# Mutating a nanobody against a plasmid stabilization protein

The target is a plasmid stabilization protein from Candidatus Giovannonibacteria.

Target sequence: MWRIDFSARAEKFLKQNRISKEDIFESLSLAIKKFQGEKVNIDIKRMKGKWEKFYRIRKGEMRIIANFDFDNSSIFVDVIDWRGRAYK

Starting nanobody, numbered sequentially along the chain: QVQLQESGGGLVQAGGSLRLSCTASGRTRSLNAAGWFRQAPGKDREFVAAIYLIIEGTDNAGSVKGRFTISRDNAKNTVYLQMNSLKPEDTAVYYCAASRLYDIRTSETYDYWGQGTQVTVSS

Predicted starting complex, target first:
């Protein structure tokens, strides 16, 4: 069983954009299944540079950035944003 | 395919308790949630409680909050509904259901259903 926590900025993004936490849970559960060895369809990559301890999940126009703590079966969702933004 | 088997229903006096069980078999790896719905004669089927199977989380209908507790035993592929402080209005057929989705309150999102077990609460 995995515990999920959201940063204040991730929660703010969800509220402002009227996105349900259930949409995020779906993506996180697919990631968990993939890390447990299941063959699942998910766009997930380990991040590099200053973010190398985080994973990036893409779902449609949305990007989810989260830390996965495998030792404690917990996920911290730090950032959720729109992947198609002009700013880089 | 997933098959669901309920047990634990029966007749009980008001104020009493029952524990319902729902055991899943078959291709259960695809499931993300399980829940209980109930239907009294002449009424629509209504949500009672649900639990996520991979992440932490439960949800209860307001009418049963504080009295009913949903739990699970992953080793047994079993979900439980502990029903305490039972009232005559809890009388219904109780259905176990399982979903591949995360919208757990809506009966239409549940992919698999048990046959139902009768719970009767007498005055």
């Amino acid at each position: 069983m995995w515990r999920i926590d959201f940063s204040a900025r991730a929660e703010k993004f969800l509220k402002q954009n009227r996105i349900s936490k259930e949409d995020i849970f779906e993506s996180l559960s697919l990631a968990i299944k993939k890390f447990q060895g299941e063959k699942v369809n998910i766009d997930i990559k380990r991040m590099k540079g200053k973010w190398e301890k985080f994973y990036r999940i893409r779902k449609g126009e949305m990007r989810i950035i989260a830390n996965f703590d495998f030792d404690n079966s917990s996920i911290f969702v730090d950032v959720i944003d729109w992947r198609g933004r002009a700013y880089k | 395919q997933v098959q669901l088997q309920e047990s634990g229903g029966g007749l009980v006096q008001a104020g009493g308790s029952l524990r319902l069980s729902c055991t899943a078999s078959g291709r259960t790896r695809s499931l993300n949630a399980a829940g209980w719905f109930r239907q009294a004669p002449g009424k629509d089927r209504e949500f009672v409680a649900a639990i996520y199977l991979i992440i932490e989380g439960t949800d209860n209908a307001g009418s049963v909050k504080g009295r009913f507790t949903i739990s699970r035993d992953n080793a047994k592929n079993t979900v439980y509904l502990q029903m305490n402080s039972l009232k005559p209005e809890d009388t219904a057929v109780y259905y176990c259901a399982a979903s591949r989705l995360y919208d757990i309150r809506t009966s239409e999102t549940y992919d698999y259903w048990g046959q139902g077990t009768q719970v009767t609460v007498s005055s």

All structures and binding effects here are computed, not measured.

## R29K and I55Y

Q: Is the R29K, I55Y version predicted to be a better binder than the starting design?

A: No, a poorer one. R29K swaps one positive side chain for another in CDR1, and I55Y puts an aromatic ring in CDR2. Neither design has a reliable modelled position on the target, so contacts cannot explain the loss.

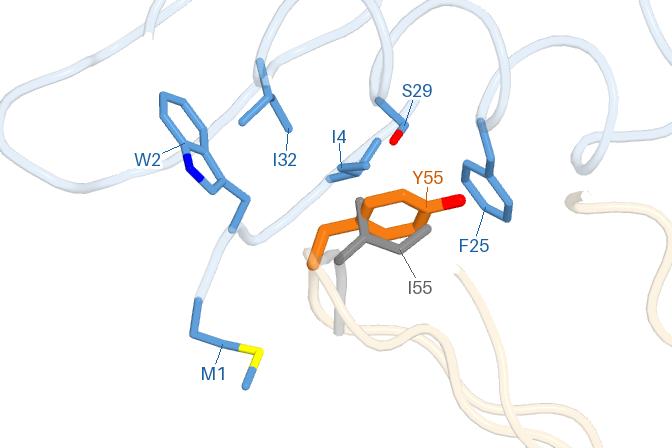
I55Y near target W2, I4 and F25, with the old side chain gray, the new one orange and target residues blue. Here and below, any dashes link polar atoms that lie close in one sampled model; a bond that most other predictions lack is treated as absent in the text.

## I55Q and E56M

Q: Is the binder expected to bind better with I55Q and E56M?

A: No, worse. These CDR2 mutations make a hydrophobic position polar and remove the negative charge next door. The binding mode remains uncertain, and the starting design stays.

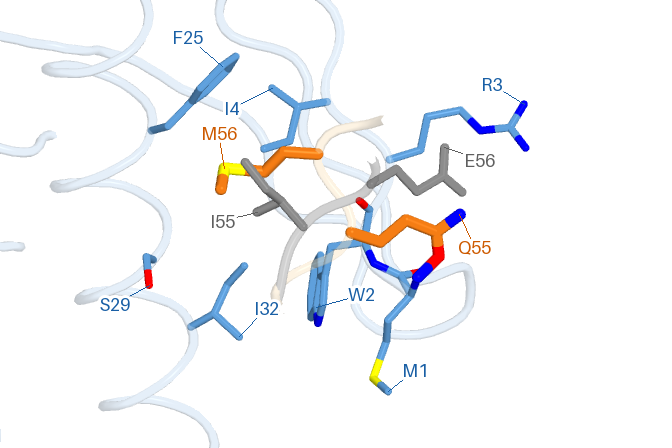
I55Q and E56M with target M1, W2, R3, I4 and F25.

## E56Q and Y102Q

Q: Would the E56Q, Y102Q variant be predicted to outcompete the starting design?

A: No, it would plausibly lose. Glutamine replaces an acid in CDR2 and an aromatic ring in CDR3. Again there is no trustworthy complex from which to read a cause.

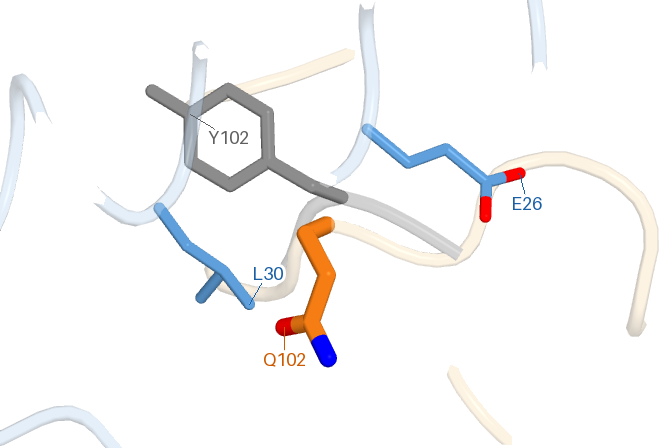
Y102Q with target E26 and L30, the old binder laid onto the new pose.

## Y52L and I55V

Q: Do Y52L and I55V make a better predicted binder than the starting design?

A: No, a poorer one. Both shrink CDR2 side chains, and the nanobody's placement is still unresolved. The starting design remains the best design so far.

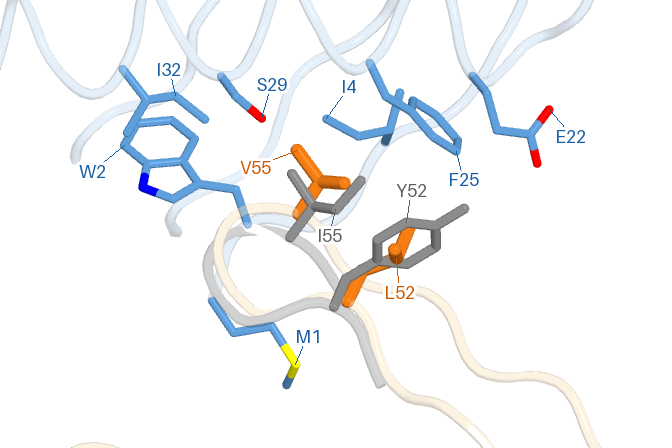
Y52L and I55V with target W2, I4, E22, F25 and S29.

## Y102F and I104L

Q: Does predicted binding improve with Y102F and I104L?

A: Yes, and a credible complex appears. In CDR3, F102 lies against F25, E26 and S29 of a target helix, while L104 grazes target E22. Without tyrosine's hydroxyl, the ring may sit more easily beside the nonpolar F25, though neither mutation is tested alone. Both are carried forward.

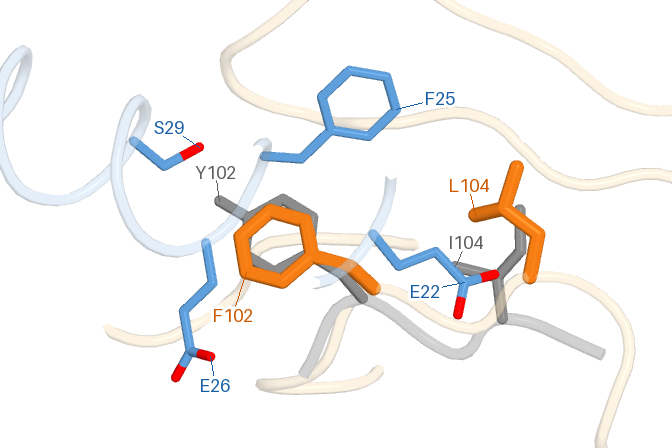
Y102F and I104L with target E22, F25, E26 and S29.

## S30T, I55L and E56S

Q: Would the S30T, I55L, E56S variant be expected to outcompete the best design so far?

A: No, it would plausibly lose by a wide margin, and its placement becomes uncertain. Beforehand, binder S30 in CDR1 brushes target K33, and binder I55 rests on target I4 and F25. Binder E56 lies along target M1, W2 and R3, with a backbone-to-backbone hydrogen bond to W2. Serine is probably too short to cover that stretch, but any of the three mutations could contribute.

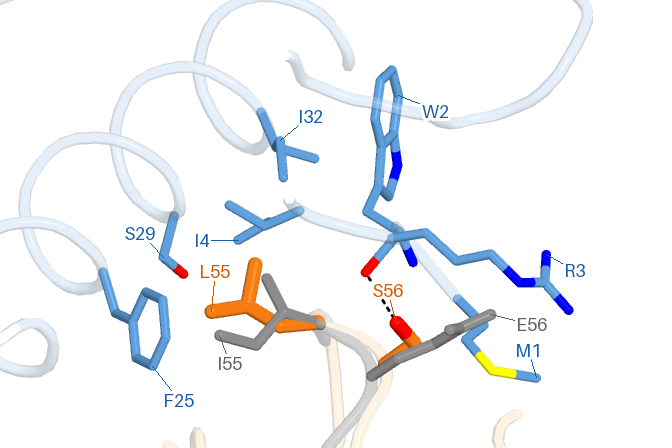
I55L and E56S with target M1, W2, R3, I4 and F25.

## Y52V

Q: Is the Y52V version a better predicted binder than the best design so far?

A: No, it is poorer. Binder Y52 presses against target F25, and with valine there is no longer a dependable binding mode. A short, branched side chain probably cannot replace the ring's broad contact, which also fits the earlier loss with Y52L.

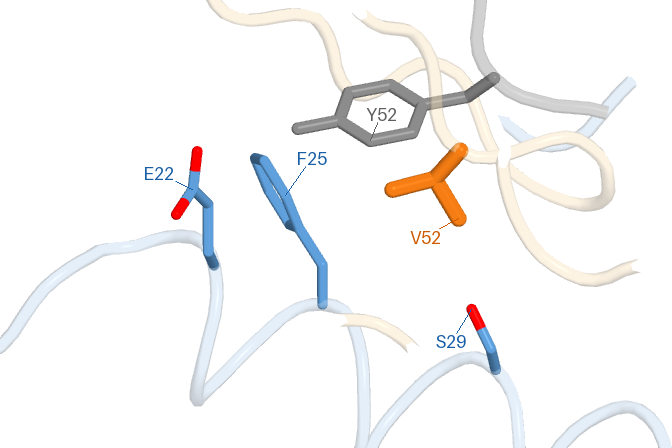
Y52V with target E22, F25 and S29.

## S30Y and Y52V

Q: Is binding predicted to be better with S30Y and Y52V?

A: No, much worse, with no reliable complex. The Y52 ring is again taken from target F25, and a bulky tyrosine replaces the serine that skims target K33. The drop exceeds that for Y52V alone, suggesting that S30Y does further harm.

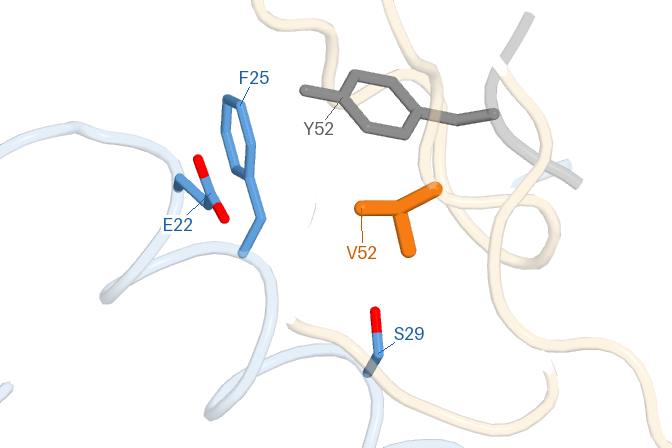
Y52V, from the design that also carries S30Y, with target E22, F25 and S29.

## N32R

Q: Would the N32R variant be predicted to outcompete the best design so far?

A: No, it would plausibly fall far behind. Binder N32 in CDR1 hydrogen-bonds to target K33, whereas the arginine variant cannot be placed with confidence. Arginine is long, positive and unable to accept a hydrogen bond from lysine with its charged tip, so it probably trades attraction for repulsion.

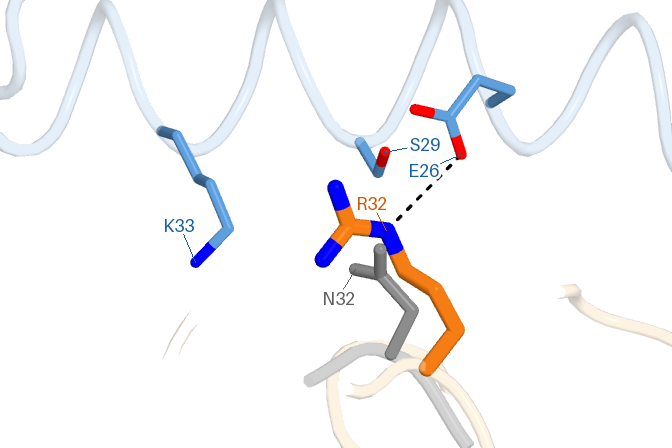
N32R with target E26, S29 and K33.

## G57Y and S107R

Q: Do G57Y and S107R give a better predicted binder than the best design so far?

A: Yes, and both are kept. Binder G57 in CDR2 has no lasting contact, but Y57 reaches target F25, which binder F102 now leaves. Binder I54 gains contact with target S29, while binder D59 comes close to the like-charged target E22.

Position 107 in CDR3 has no steady contact before or after. The new ring on F25 is therefore the likelier source of the gain, although it is not isolated.

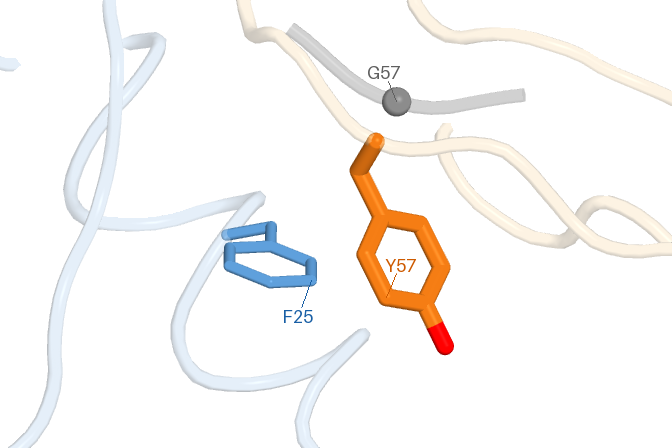
G57Y with target F25.

## Y52W and I54L

Q: Is the binder expected to bind better with Y52W and I54L?

A: No, far worse, and the binding mode is again in doubt. Beforehand, binder Y52 meets target F25, while binder I54 touches target S29, I32 and K33 and makes a backbone hydrogen bond with target W2. Designs with smaller and larger residues at 52 have now lost, hinting at a site fitted to tyrosine, but I54L may share the blame.

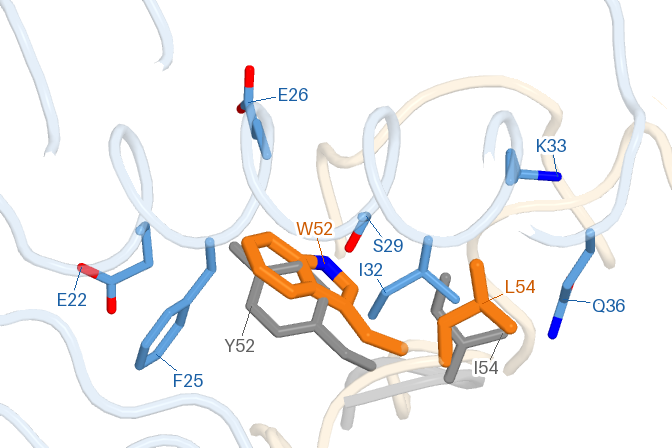
Y52W and I54L with target F25, S29, I32 and K33.

## D103R

Q: Would the D103R variant be expected to outcompete the best design so far?

A: Yes, plausibly it would, and the mutation is kept. Binder D103 in CDR3 has no steady partner, whereas R103 forms salt bridges with target E22 and D23. This lone mutation suggests that the acidic end of the helix rewards a long, positive side chain.

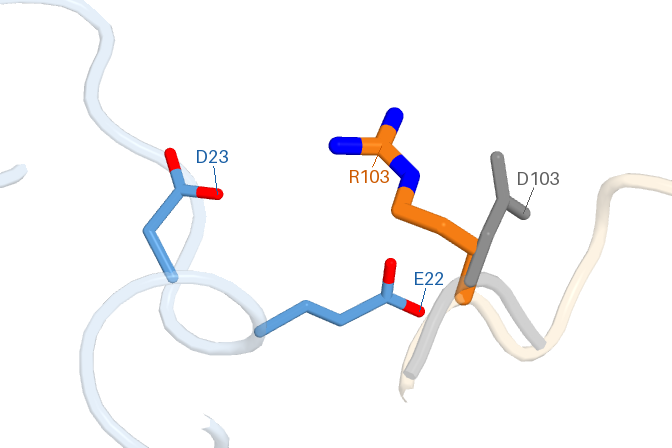
D103R with target E22 and D23.

## I54Y, I55L and D111N

Q: Is the I54Y, I55L, D111N version predicted to be a better binder than the best design so far?

A: Yes, and all three are carried forward. Binder Y54 retains the backbone bond to target W2 and lies on target I32 and K33, giving up S29. Binder L55 keeps target I4 and F25 and also reaches L28. Binder R29 gains a backbone hydrogen bond to target K33, while position 111 in CDR3 stays without steady contact.

Fuller coverage of the hydrophobic patch may explain the gain. However, I55L also appeared in a heavy loss with S30T and E56S, so its own effect is unknown.

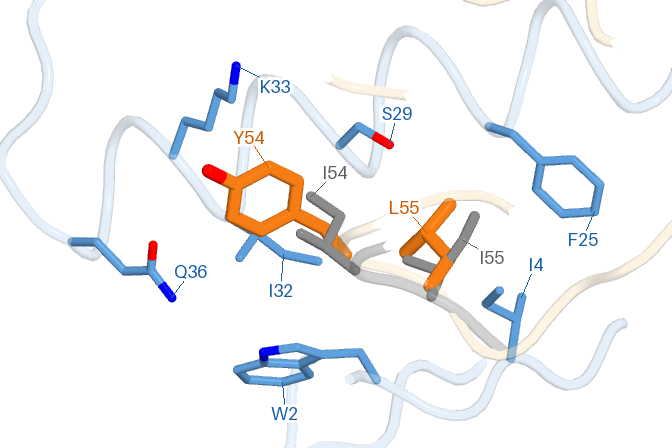
I54Y and I55L with target W2, I4, F25, I32 and K33.

## A33V and T106R

Q: Does predicted binding improve with A33V and T106R?

A: Yes, and both are kept. Neither binder position 33 in CDR1 nor 106 in CDR3 steadily touches the target, before or after, so the contacts do not explain the gain.

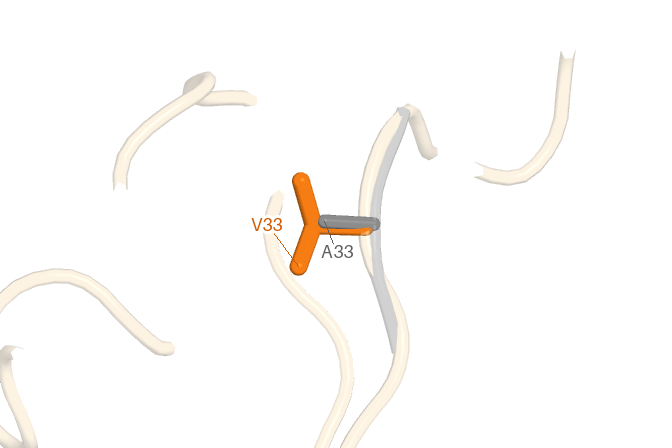
A33V, with no target residue close enough to be drawn.

## N32D, E56R and Y57V

Q: Would the N32D, E56R, Y57V variant be predicted to outcompete the best design so far?

A: No, it would plausibly lose badly. Binder D32 turns the hydrogen bond with target K33 into a salt bridge, but binder R29 loses its bond to that lysine. Binder V57 still touches target F25, with a smaller side chain. Binder R56 keeps target M1 and the backbone bond to W2, yet no longer packs against W2 or R3.

Every replacement of E56 removes a negative charge near target R3, which may contribute to each of those losses, though none is tested alone.

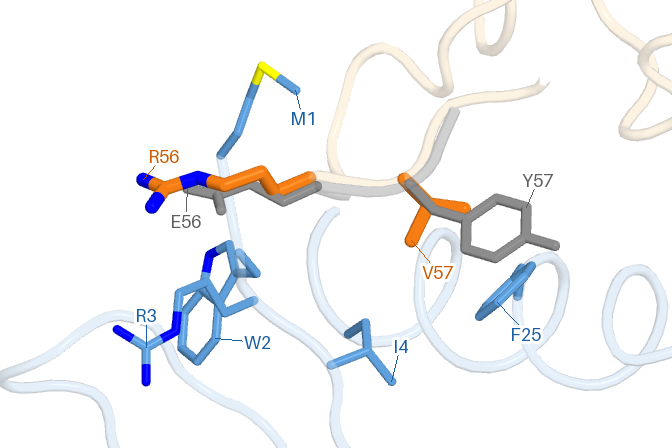
E56R and Y57V with target M1, W2, R3 and F25.

## L31V and L55Y

Q: Do L31V and L55Y make a better predicted binder than the best design so far?

A: No, a much poorer one. In CDR1, V31 loses leucine's light touch on target K33. Binder Y55 keeps target I4 and F25, trades L28 for W2 and S29, and hydrogen-bonds to the side chain and backbone of S29. Meanwhile, binder R29, N32 and Y54 all lose hold of target K33.

The larger ring may push the loops out of place, consistent with the earlier I55Y loss, but L31V could also be responsible.

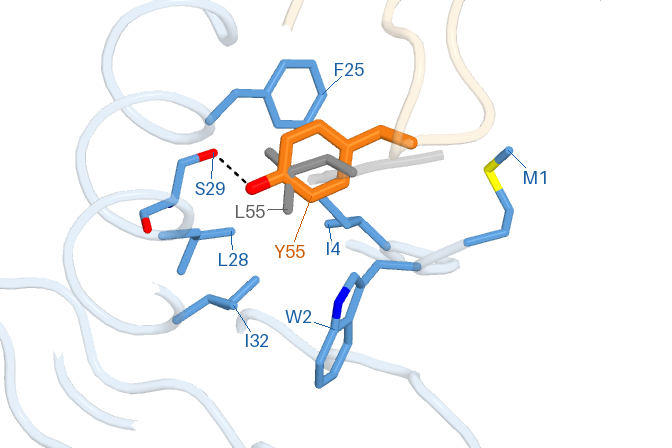
L55Y with target W2, I4, F25, L28 and S29.

## The final design

The best design overall is the one completed by A33V and T106R. It also carries I54Y, I55L, G57Y, Y102F, D103R, I104L, S107R and D111N. It has a confidently modelled interface and is predicted to bind far better than the start.

Final sequence: QVQLQESGGGLVQAGGSLRLSCTASGRTRSLNVAGWFRQAPGKDREFVAAIYLYLEYTDNAGSVKGRFTISRDNAKNTVYLQMNSLKPEDTAVYYCAASRLFRLRRRETYNYWGQGTQVTVSS

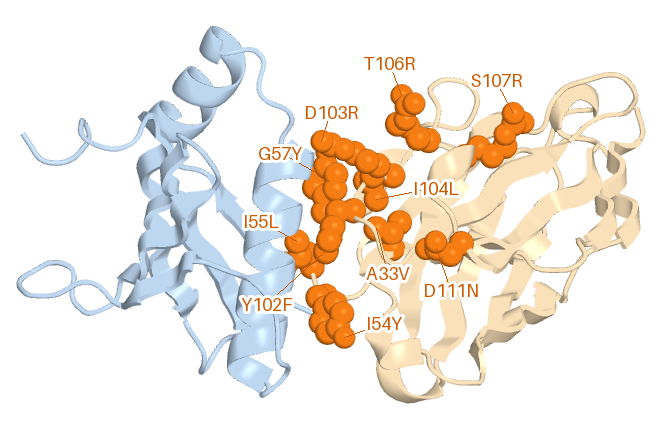
The final complex, with the target pale blue, the binder pale orange and side chains that differ from the start as orange spheres.

## What this target wants from a binder

The predictions favor hydrophobic cover around target F25. Binder Y52 and Y57 supply aromatic rings, L55 reaches target I4, F25 and L28, and Y54 covers target I32 and K33. Binder F102 lies along target E26, S29 and L30. Binder positions 54 and 56 pair backbone to backbone with target W2, with glutamate favored at 56.

At the acidic end of the helix, the predictions favor arginine at binder 103, bridging target E22 and D23, while binder L104 packs and hydrogen-bonds against E22. At the other end, target K33 takes hydrogen bonds from binder N32 and through a backbone link with binder R29.

The clearest mutations to avoid are Y52V and N32R, each predicted to weaken binding on its own. Replacing binder E56 or S30, or putting tyrosine at 55, also looks unfavorable, though always in combination with other mutations.